# Side-chain replacements in a nanobody against a Knr4/Smi1-like protein

The starting design is a nanobody, a single antibody domain with the binding loops CDR1, CDR2 and CDR3. The model cannot say with confidence how it sits on its target, a Knr4/Smi1-like domain-containing protein from an unclassified Variovorax. All structures and binding outcomes here are computed predictions, and none comes from an assay.

Target sequence, possibly one domain of the protein: MNLEDPFRAVEEWSGCAISQPLRALLSSLGDTTVGDLAHFYAPVDLLERNETYETRTYCPGWLTIGDDGGGSAIVVAPDRWPTAVYLVGHGSMSRADFVEVAEDLREWISSDCSCRFPR

Starting nanobody: EVQLQASGGGFVQPGGSLRLSCAASGYTLEYLSIGWFRQAPGKEREFVSAISDDPGGTTYYADSVKGRFTISRDNSKNTVYLQMNSLRAEDTATYYCAPILVKRYIGSVEGVKYWGQGTQVTVSS

The predicted pose of the binder on its target:
């Protein structure tokens, strides 16, 4: 087994466990865009991206896993599976401003992230 | 980035059988749709077979292999298999496995981000 865990740093930093299904999905995606708008981060970039958006400060218990290319973060509860998908503007990152765009991350990706993004 | 490892290739006579294995270290294949692909000498890579991550394990096959190849999954061994029966000379190729994350890419090579090392299958008299 390869000994380097690309999720360890962000788990230690955030205090949040990342579920095995989410690890598998993010590892398989890597740094990629699905559909027109959903950009996902490679696992090795998760810590830097979450530090940049200050996820731990503004919405503790959540993980930023990507963005929409238009100023919003894609966030999930990382210790749950299935896990719902939310958008929140980078200027807020507040739980009160989360907008659910899918009930199930795996199904959203499988459908080419085709659900409408809220305006 | 984690790559899937294909193994089990070899030399086999026409009409023979071979079973390929697809394994990963570092994450569980149970939650992923997995595809088999191949590249014959002088040709482009092409889709061979896939098994979905849904509980029923829906399977897909290229027309050229239907009825001869069977894909299966053994979650206790974290492995996906491709059983190849009634092998023909045109099945000679390097075989690869890779995750398939978006349903519209089933049946094509278009969504494969990382190719691992393949395993060689050679069918000859």
């Amino acid at each position: 087994m390869n000994l380097e865990d690309p999720f360890r740093a962000v788990e230690e930093w955030s205090g949040c466990a990342i579920s095995q299904p989410l690890r598998a999905l993010l590892s398989s995606l890597g740094d990629t865009t699905v559909g027109d708008l959903a950009h996902f981060y490679a696992p090795v970039d998760l810590l830097e991206r979450n530090e940049t958006y200050e996820t731990r400060t503004y919405c503790p218990g959540w993980l930023t896993i990507g963005d929409d290319g238009g100023g919003s973060a894609i966030v999930v509860a990382p210790d749950r599976w299935p896990t719902a998908v939310y958008l929140v503007g980078h200027g807020s990152m507040s739980r009160a401003d989360f907008v659910e765009v899918a009930e199930d991350l795996r199904e959203w990706i499988s459908s080419d992230c085709s659900c409408r993004f809220p305006r | 980035e984690v790559q899937l490892q294909a193994s089990g290739g070899g030399f086999v006579q026409p009409g023979g059988s071979l079973r390929l294995s697809c394994a990963a270290s570092g994450y569980t294949l149970e939650y992923l749709s997995i595809g088999w692909f191949r590249q014959a000498p002088g040709k482009e890579r092409e889709f061979v077979s896939a098994i979905s991550d849904d509980p029923g394990g829906t399977t897909y096959y290229a027309d050229s292999v239907k009825g001869r190849f069977t894909i299966s999954r053994d979650n206790s061994k974290n492995t996906v298999y491709l059983q190849m029966n009634s092998l023909r000379a045109e099945d000679t190729a390097t075989y690869y496995c890779a995750p398939i994350l978006v349903k519209r890419y089933i049946g094509s090579v278009e969504g494969v981000k990382y190719w691992g090392q393949g395993t060689q299958v050679t069918v000859s008299s």

Residues are numbered sequentially along each chain, without an antibody numbering scheme. Each mutant is built on and compared with the template, the leading design at that point. Every replacement is in the nanobody, and target residues are always identified as such.

## Tyrosine in place of Asp53

The first mutant puts tyrosine in place of Asp53 in CDR2, and predicted affinity is much higher. The nanobody now has a defined position, with Tyr53 lying against the target's helical residues Arg106 and Glu107 and hydrogen bonding to the glutamate. Tyrosine plausibly suits this spot because its ring can cover the carbon stems of long charged side chains while its hydroxyl serves a polar partner. This mutant becomes the template.

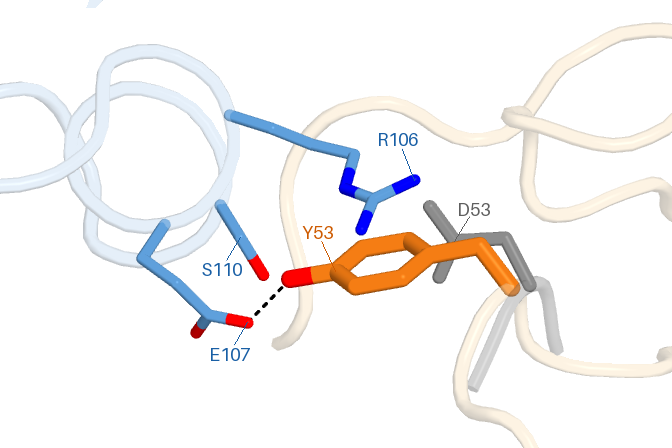
Tyrosine (orange) in place of Asp53 (gray), with the target's Arg106, Glu107 and Ser110 in blue. Here and below, any dashes link polar atoms that lie close in one sampled model; the text counts only contacts that most of the models share.

## Leucine in place of Thr28

With leucine in place of Thr28 in CDR1, the modelled interaction gets much stronger. Threonine only grazes Gln20 and Ala24 on another target helix, whereas leucine settles against Gln20. Its longer, nonpolar side chain probably fits the glutamine's stem better. Leu28 joins Tyr53 in the template.

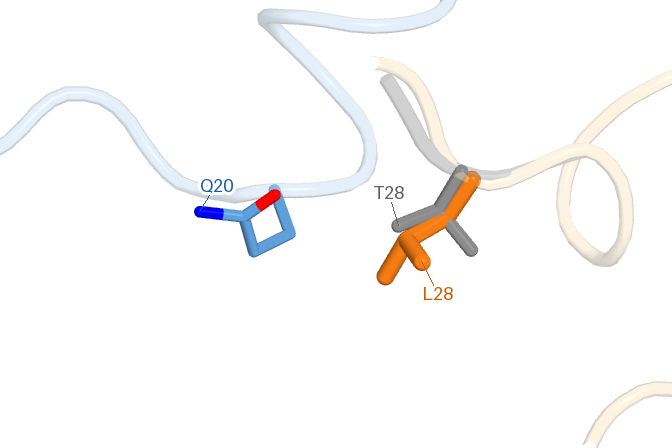
Leucine in place of Thr28, beside the target's Gln20.

## Aspartate in place of Tyr53

Restoring aspartate in place of Tyr53 makes the nanobody less likely to bind, by the model. Asp53 forms a salt bridge with the target's Arg106, but the ring's packing and the hydrogen bond to the target's Glu107 disappear. A backbone hydrogen bond to that arginine also passes from the nanobody's Tyr31 to its Leu101. An exposed charge pair seems a poor trade for the ring, especially with a glutamate next door, and Tyr53 stays.

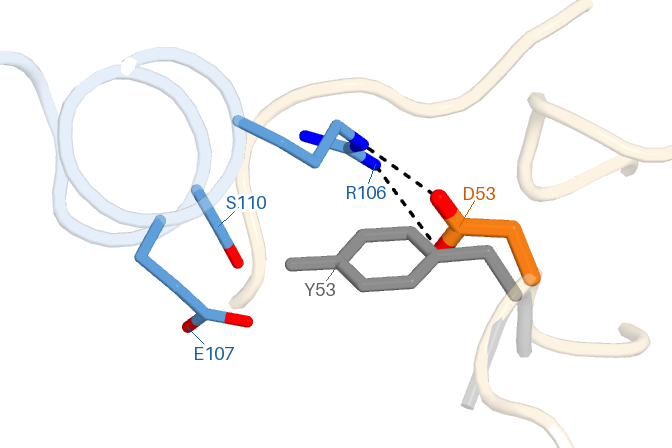
Aspartate in place of Tyr53, with the target's Arg106, Glu107 and Ser110.

## Tyrosine in place of Leu32, histidine in place of Tyr53, arginine in place of Lys103

This mutant combines tyrosine in place of Leu32, histidine in place of Tyr53 and arginine in place of Lys103. Its predicted affinity is far lower, and its position on the target becomes uncertain. In the template, Leu32 of CDR1 rests on the target's Ala24 and Ser28, and Lys103 of CDR3 makes a backbone-to-backbone hydrogen bond with the target's Ser110. A bulky ring at 32 might crowd the helix, and histidine has less reach than tyrosine, but the effects cannot be separated. The template is unchanged.

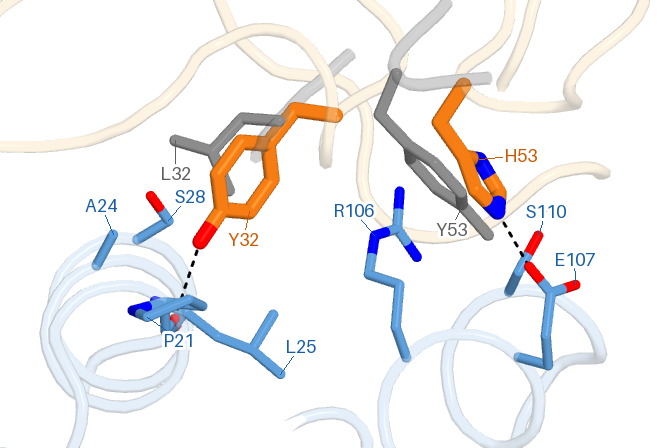
Tyrosine in place of Leu32 and histidine in place of Tyr53, with target residues including Ala24, Ser28, Arg106 and Glu107.

## Alanine in place of Gly26, phenylalanine in place of Tyr31, glutamine in place of Val102

Next come alanine in place of Gly26, phenylalanine in place of Tyr31 and glutamine in place of Val102. Together they make the modelled interaction stronger.

Position 26 makes no lasting contact either way. Phe31 gives up the target's Ala24 but keeps its packing against Gln20 and Pro21 and its backbone hydrogen bond to Arg106. Where Val102 simply leans on the target's Asp112, glutamine hydrogen bonds to it and reaches Val34 on a target strand. The nanobody's Lys103 also gains packing against the target's Ser110. An amide is a natural partner for aspartate, though no replacement can be credited alone. All three enter the template.

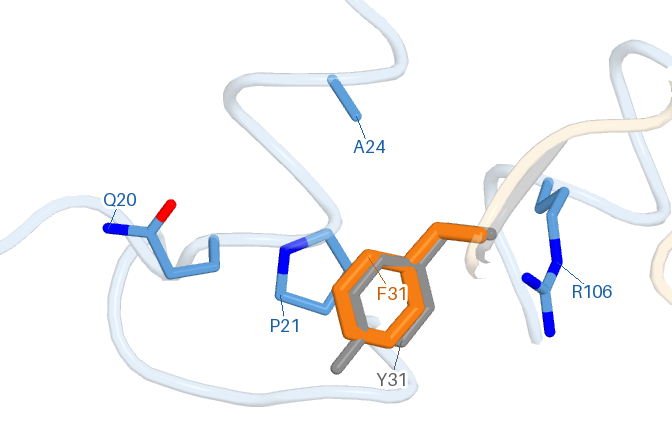
Phenylalanine in place of Tyr31, with the target's Gln20, Pro21, Ala24 and Arg106.

## Proline in place of Leu28

Proline in place of Leu28 lowers predicted affinity. Proline still meets the target's Gln20, but the nanobody's Phe31 no longer does. Because proline restricts the backbone, it may reshape CDR1 at a neighbour's expense. The template keeps leucine.

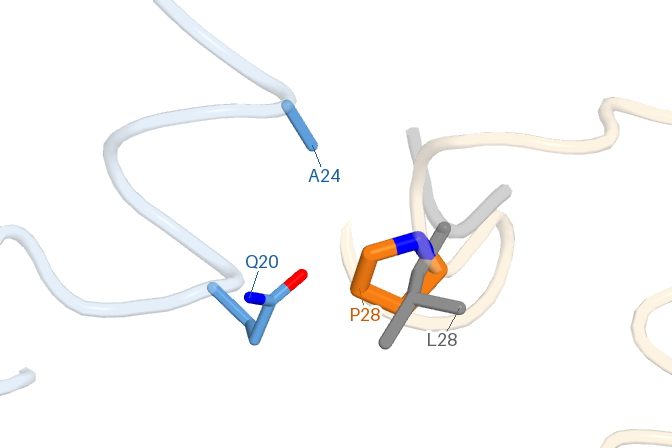
Proline in place of Leu28, near the target's Gln20 and Ala24.

## Arginine in place of Lys113

With arginine in place of Lys113 in CDR3, predicted affinity is about the same. Lysine hydrogen bonds to the backbone of the target's Asp31, while arginine bonds to and rests against the adjacent Thr32. Both are long, positive hydrogen-bond donors, and their contacts appear to be of similar value. Lys113 remains.

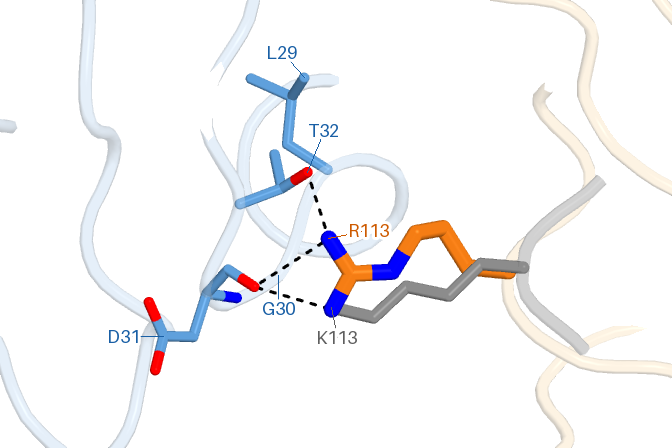
Arginine in place of Lys113, beside the target's Leu29, Gly30, Asp31 and Thr32.

## Tyrosine in place of Phe31, threonine in place of Leu32 and Tyr53

A mutant with tyrosine in place of Phe31 and threonine in place of both Leu32 and Tyr53 is much less likely to bind, by the model. No reliable arrangement of the complex emerges. Earlier templates accommodate Tyr31, so suspicion falls on the threonines, which shorten side chains that rest on both target helices. Their separate effects are unknown, and the mutant is dropped.

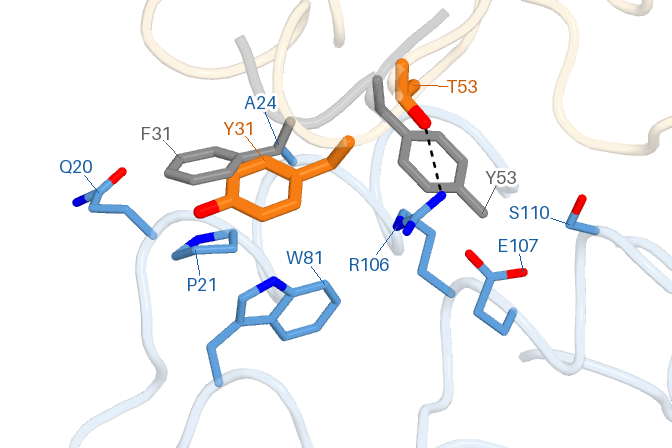
Tyrosine in place of Phe31 and threonine in place of Tyr53, with target residues including Gln20, Pro21, Arg106 and Glu107.

## Leucine in place of Tyr27, glycine in place of Tyr53, tryptophan in place of Leu101

Here the replacements are leucine in place of Tyr27, glycine in place of Tyr53 and tryptophan in place of Leu101. The modelled interaction gets far weaker, with no dependable placement. In the template, Tyr27 covers the target's Ala24 and Ser27, and Leu101 sits against its Ser28 and Leu29. Losing either tyrosine ring could cost packing, and tryptophan may be too large for leucine's space. None is carried forward.

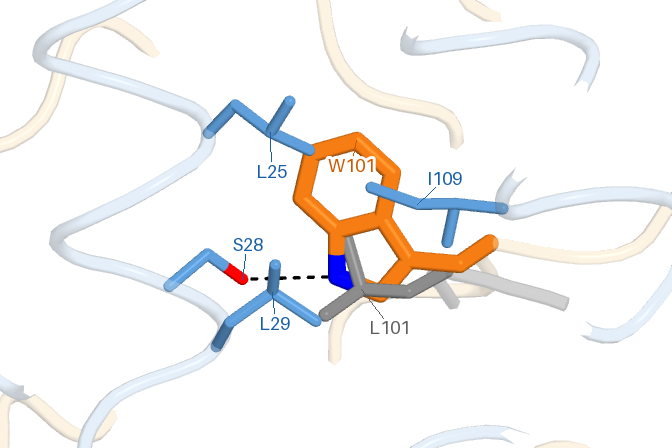
Tryptophan in place of Leu101, with the target's Leu25, Ser28, Leu29 and Ile109.

## Proline in place of Leu32, asparagine in place of Gln102, tyrosine in place of Lys113

With proline in place of Leu32, asparagine in place of Gln102 and tyrosine in place of Lys113, predicted affinity is much lower. The model again cannot settle where the nanobody sits. Proline could distort CDR1, asparagine may be too short to span the target's Val34 and Asp112, and tyrosine removes the amine that bonds to the target's Asp31 backbone. Any of these could matter, and the template stands.

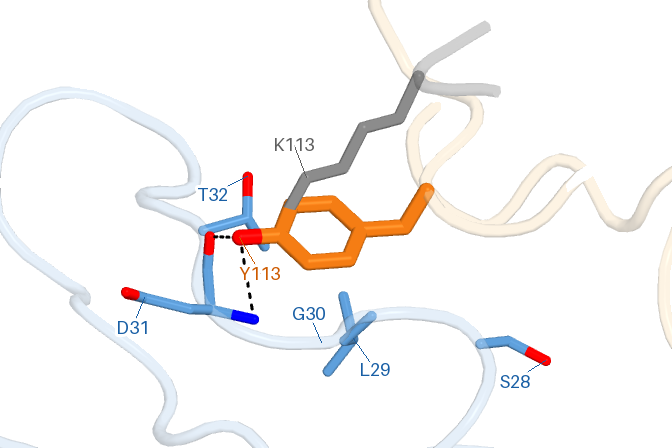
Tyrosine in place of Lys113, with the target's stretch from Ser28 to Thr32.

## Phenylalanine in place of Leu28, asparagine in place of Asp54 and Lys103

Phenylalanine in place of Leu28, together with asparagine in place of both Asp54 and Lys103, weakens the modelled interaction. Phe28 still rests on the target's Gln20, position 54 in CDR2 still has no consistent partner, and Asn103 keeps lysine's contacts with the target's Ser110. The visible loss lies elsewhere, in the backbone hydrogen bond between the nanobody's Phe31 and the target's Arg106. The contacts do not reveal which replacement is responsible, and none is kept.

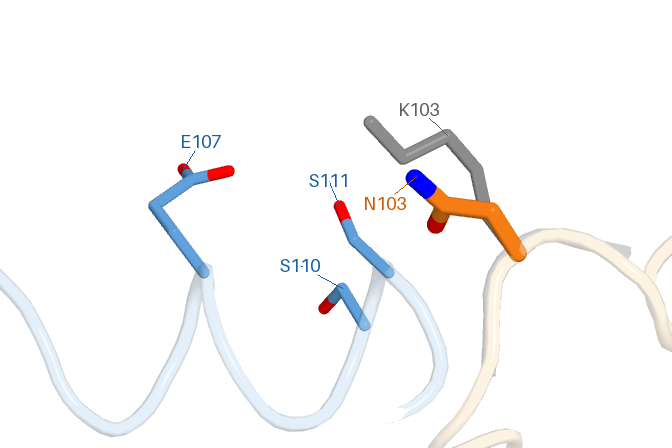
Asparagine in place of Lys103, with the target's Glu107, Ser110 and Ser111.

## Methionine in place of Leu32

Methionine in place of Leu32 leaves the nanobody far less likely to bind, by the model. Methionine touches the target's Ala24 but misses its Ser28. Farther off, Phe31 loses the target's Gln20, Lys103 loses its packing against the target's Ser110, and Lys113 loses its bond to the target's Asp31. Both side chains are hydrophobic and similar in size, which suggests that leucine's branched shape helps seat the whole interface. Leu32 stays.

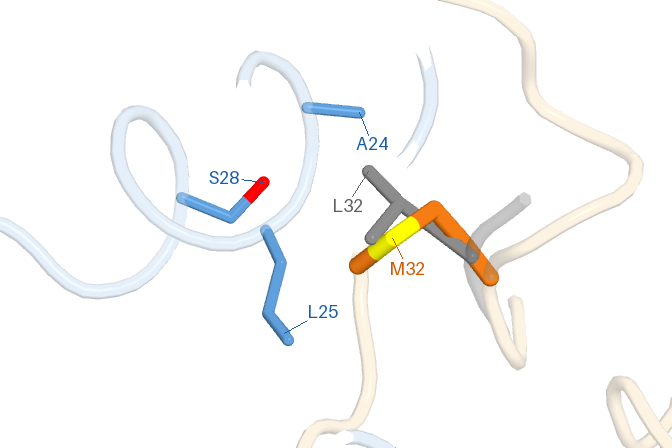
Methionine in place of Leu32, with the target's Ala24, Leu25 and Ser28.

## Tyrosine in place of Arg104

When tyrosine stands in place of Arg104 in CDR3, predicted affinity is much lower. Arginine lies against Asp112 in a target loop and forms a salt bridge with it, while tyrosine finds no persistent contact. This acidic site appears to call for a positive charge on a flexible arm, so the template keeps arginine.

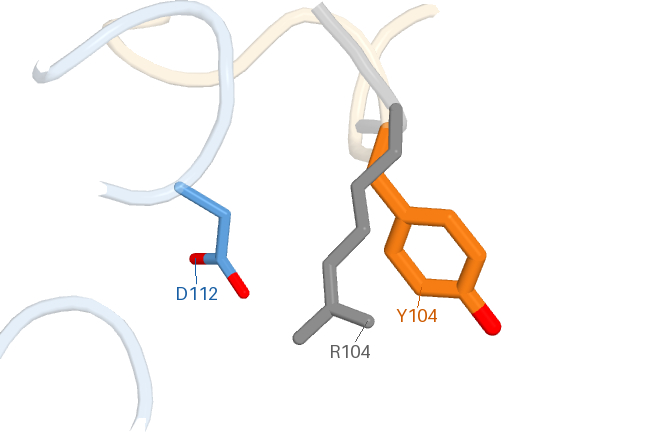
Tyrosine in place of Arg104, near the target's Asp112.

## Isoleucine in place of Leu28

With isoleucine in place of Leu28, the modelled interaction gets much weaker. The side chain shifts from the target's Gln20 to its Ala24. Tyr27 loses the target's Ala24 and Ser27, and Phe31 trades the target's Gln20 for its Trp81. New contacts, from Val2 to the target's Ala24 and a backbone hydrogen bond from Leu101 to the target's Arg106, evidently do not compensate. Isoleucine, like the original threonine, branches next to the backbone, which may fit this part of CDR1 badly. Leucine is retained.

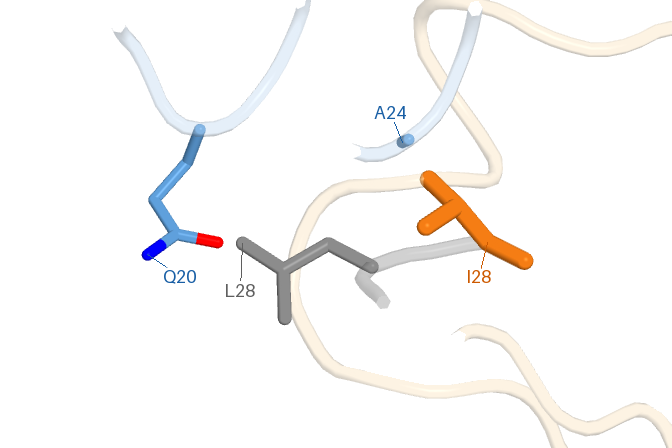
Isoleucine in place of Leu28, with the target's Gln20 and Ala24.

## Asparagine in place of Lys103

On its own, asparagine in place of Lys103 gives lower predicted affinity. Its contacts with the target's Ser110 persist, Tyr53 gains a hydrogen bond to that serine, and Leu101 gains a backbone hydrogen bond to the target's Arg106. However, Arg104 loses its salt bridge to the target's Asp112. Lysine may help position its neighbour, or supply useful positive charge near the acidic site. It stays in the template.

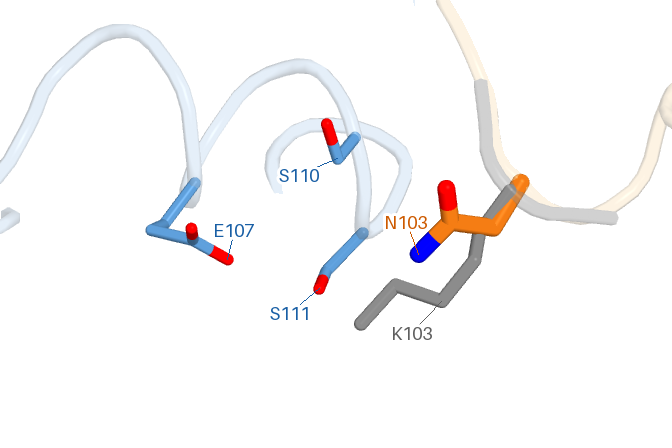
Asparagine in place of Lys103 as a single replacement, with the target's Glu107, Ser110 and Ser111.

## Serine in place of Tyr53

Serine in place of Tyr53 makes binding less likely, by the model. Serine only brushes the target's Arg106 and loses its Glu107 altogether. A hydroxyl apparently does little here without the ring that extends it and provides packing. Tyr53 is kept.

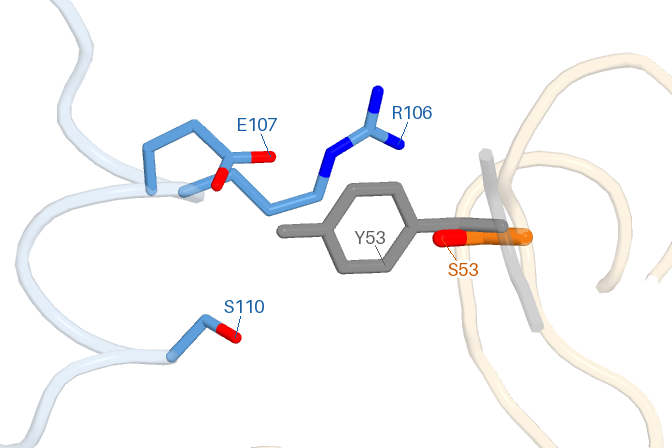
Serine in place of Tyr53, with the target's Arg106, Glu107 and Ser110.

## Asparagine in place of Leu28

With asparagine in place of Leu28, the modelled interaction is weaker. Leucine's firm contact with the target's Gln20 gives way to glancing ones with Gln20 and Ala24. Asparagine has a similar outline but is polar, suggesting that this position needs a nonpolar surface as well as the proper shape. The template is unchanged.

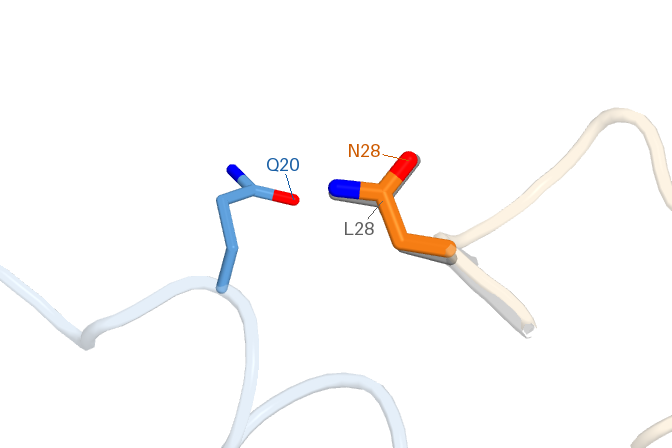
Asparagine in place of Leu28, beside the target's Gln20.

## The resulting nanobody

The best design overall carries Ala26, Leu28, Phe31, Tyr53 and Gln102. Its predicted affinity is far higher than that of the starting design, and its interface is modelled with confidence.

Final nanobody: EVQLQASGGGFVQPGGSLRLSCAASAYLLEFLSIGWFRQAPGKEREFVSAISYDPGGTTYYADSVKGRFTISRDNSKNTVYLQMNSLRAEDTATYYCAPILQKRYIGSVEGVKYWGQGTQVTVSS

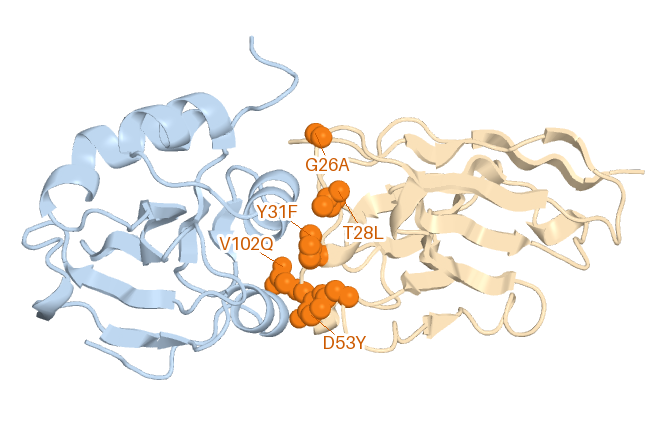
The final complex, with the target in pale blue, the nanobody in pale orange and side chains that differ from the start as orange spheres.

## What the predictions favor against this target

Along the target helix from Gln20 to Leu29, the predictions favor closely fitted nonpolar and aromatic side chains: Tyr27, Leu28, Phe31 and Leu32 from CDR1, with Pro99 and Leu101 from CDR3. Shape matters, since even isoleucine at 28 or methionine at 32 sharply lowers predicted affinity.

Over the target's Arg106 and Glu107, they favor tyrosine at 53, which combines packing with a hydrogen bond. Around the target's Ser110 and Asp112, they favor long polar or positive side chains: lysine at 103, arginine at 104 and, on less direct evidence, glutamine at 102. Position 113, facing the target's Asp31 and Thr32, accepts lysine or arginine.

The predictions argue against proline, asparagine or branching next to the backbone at 28, short side chains at 53, asparagine at 103 and loss of the arginine at 104. They also caution against replacements that keep their own contacts while dislodging those of a neighbour.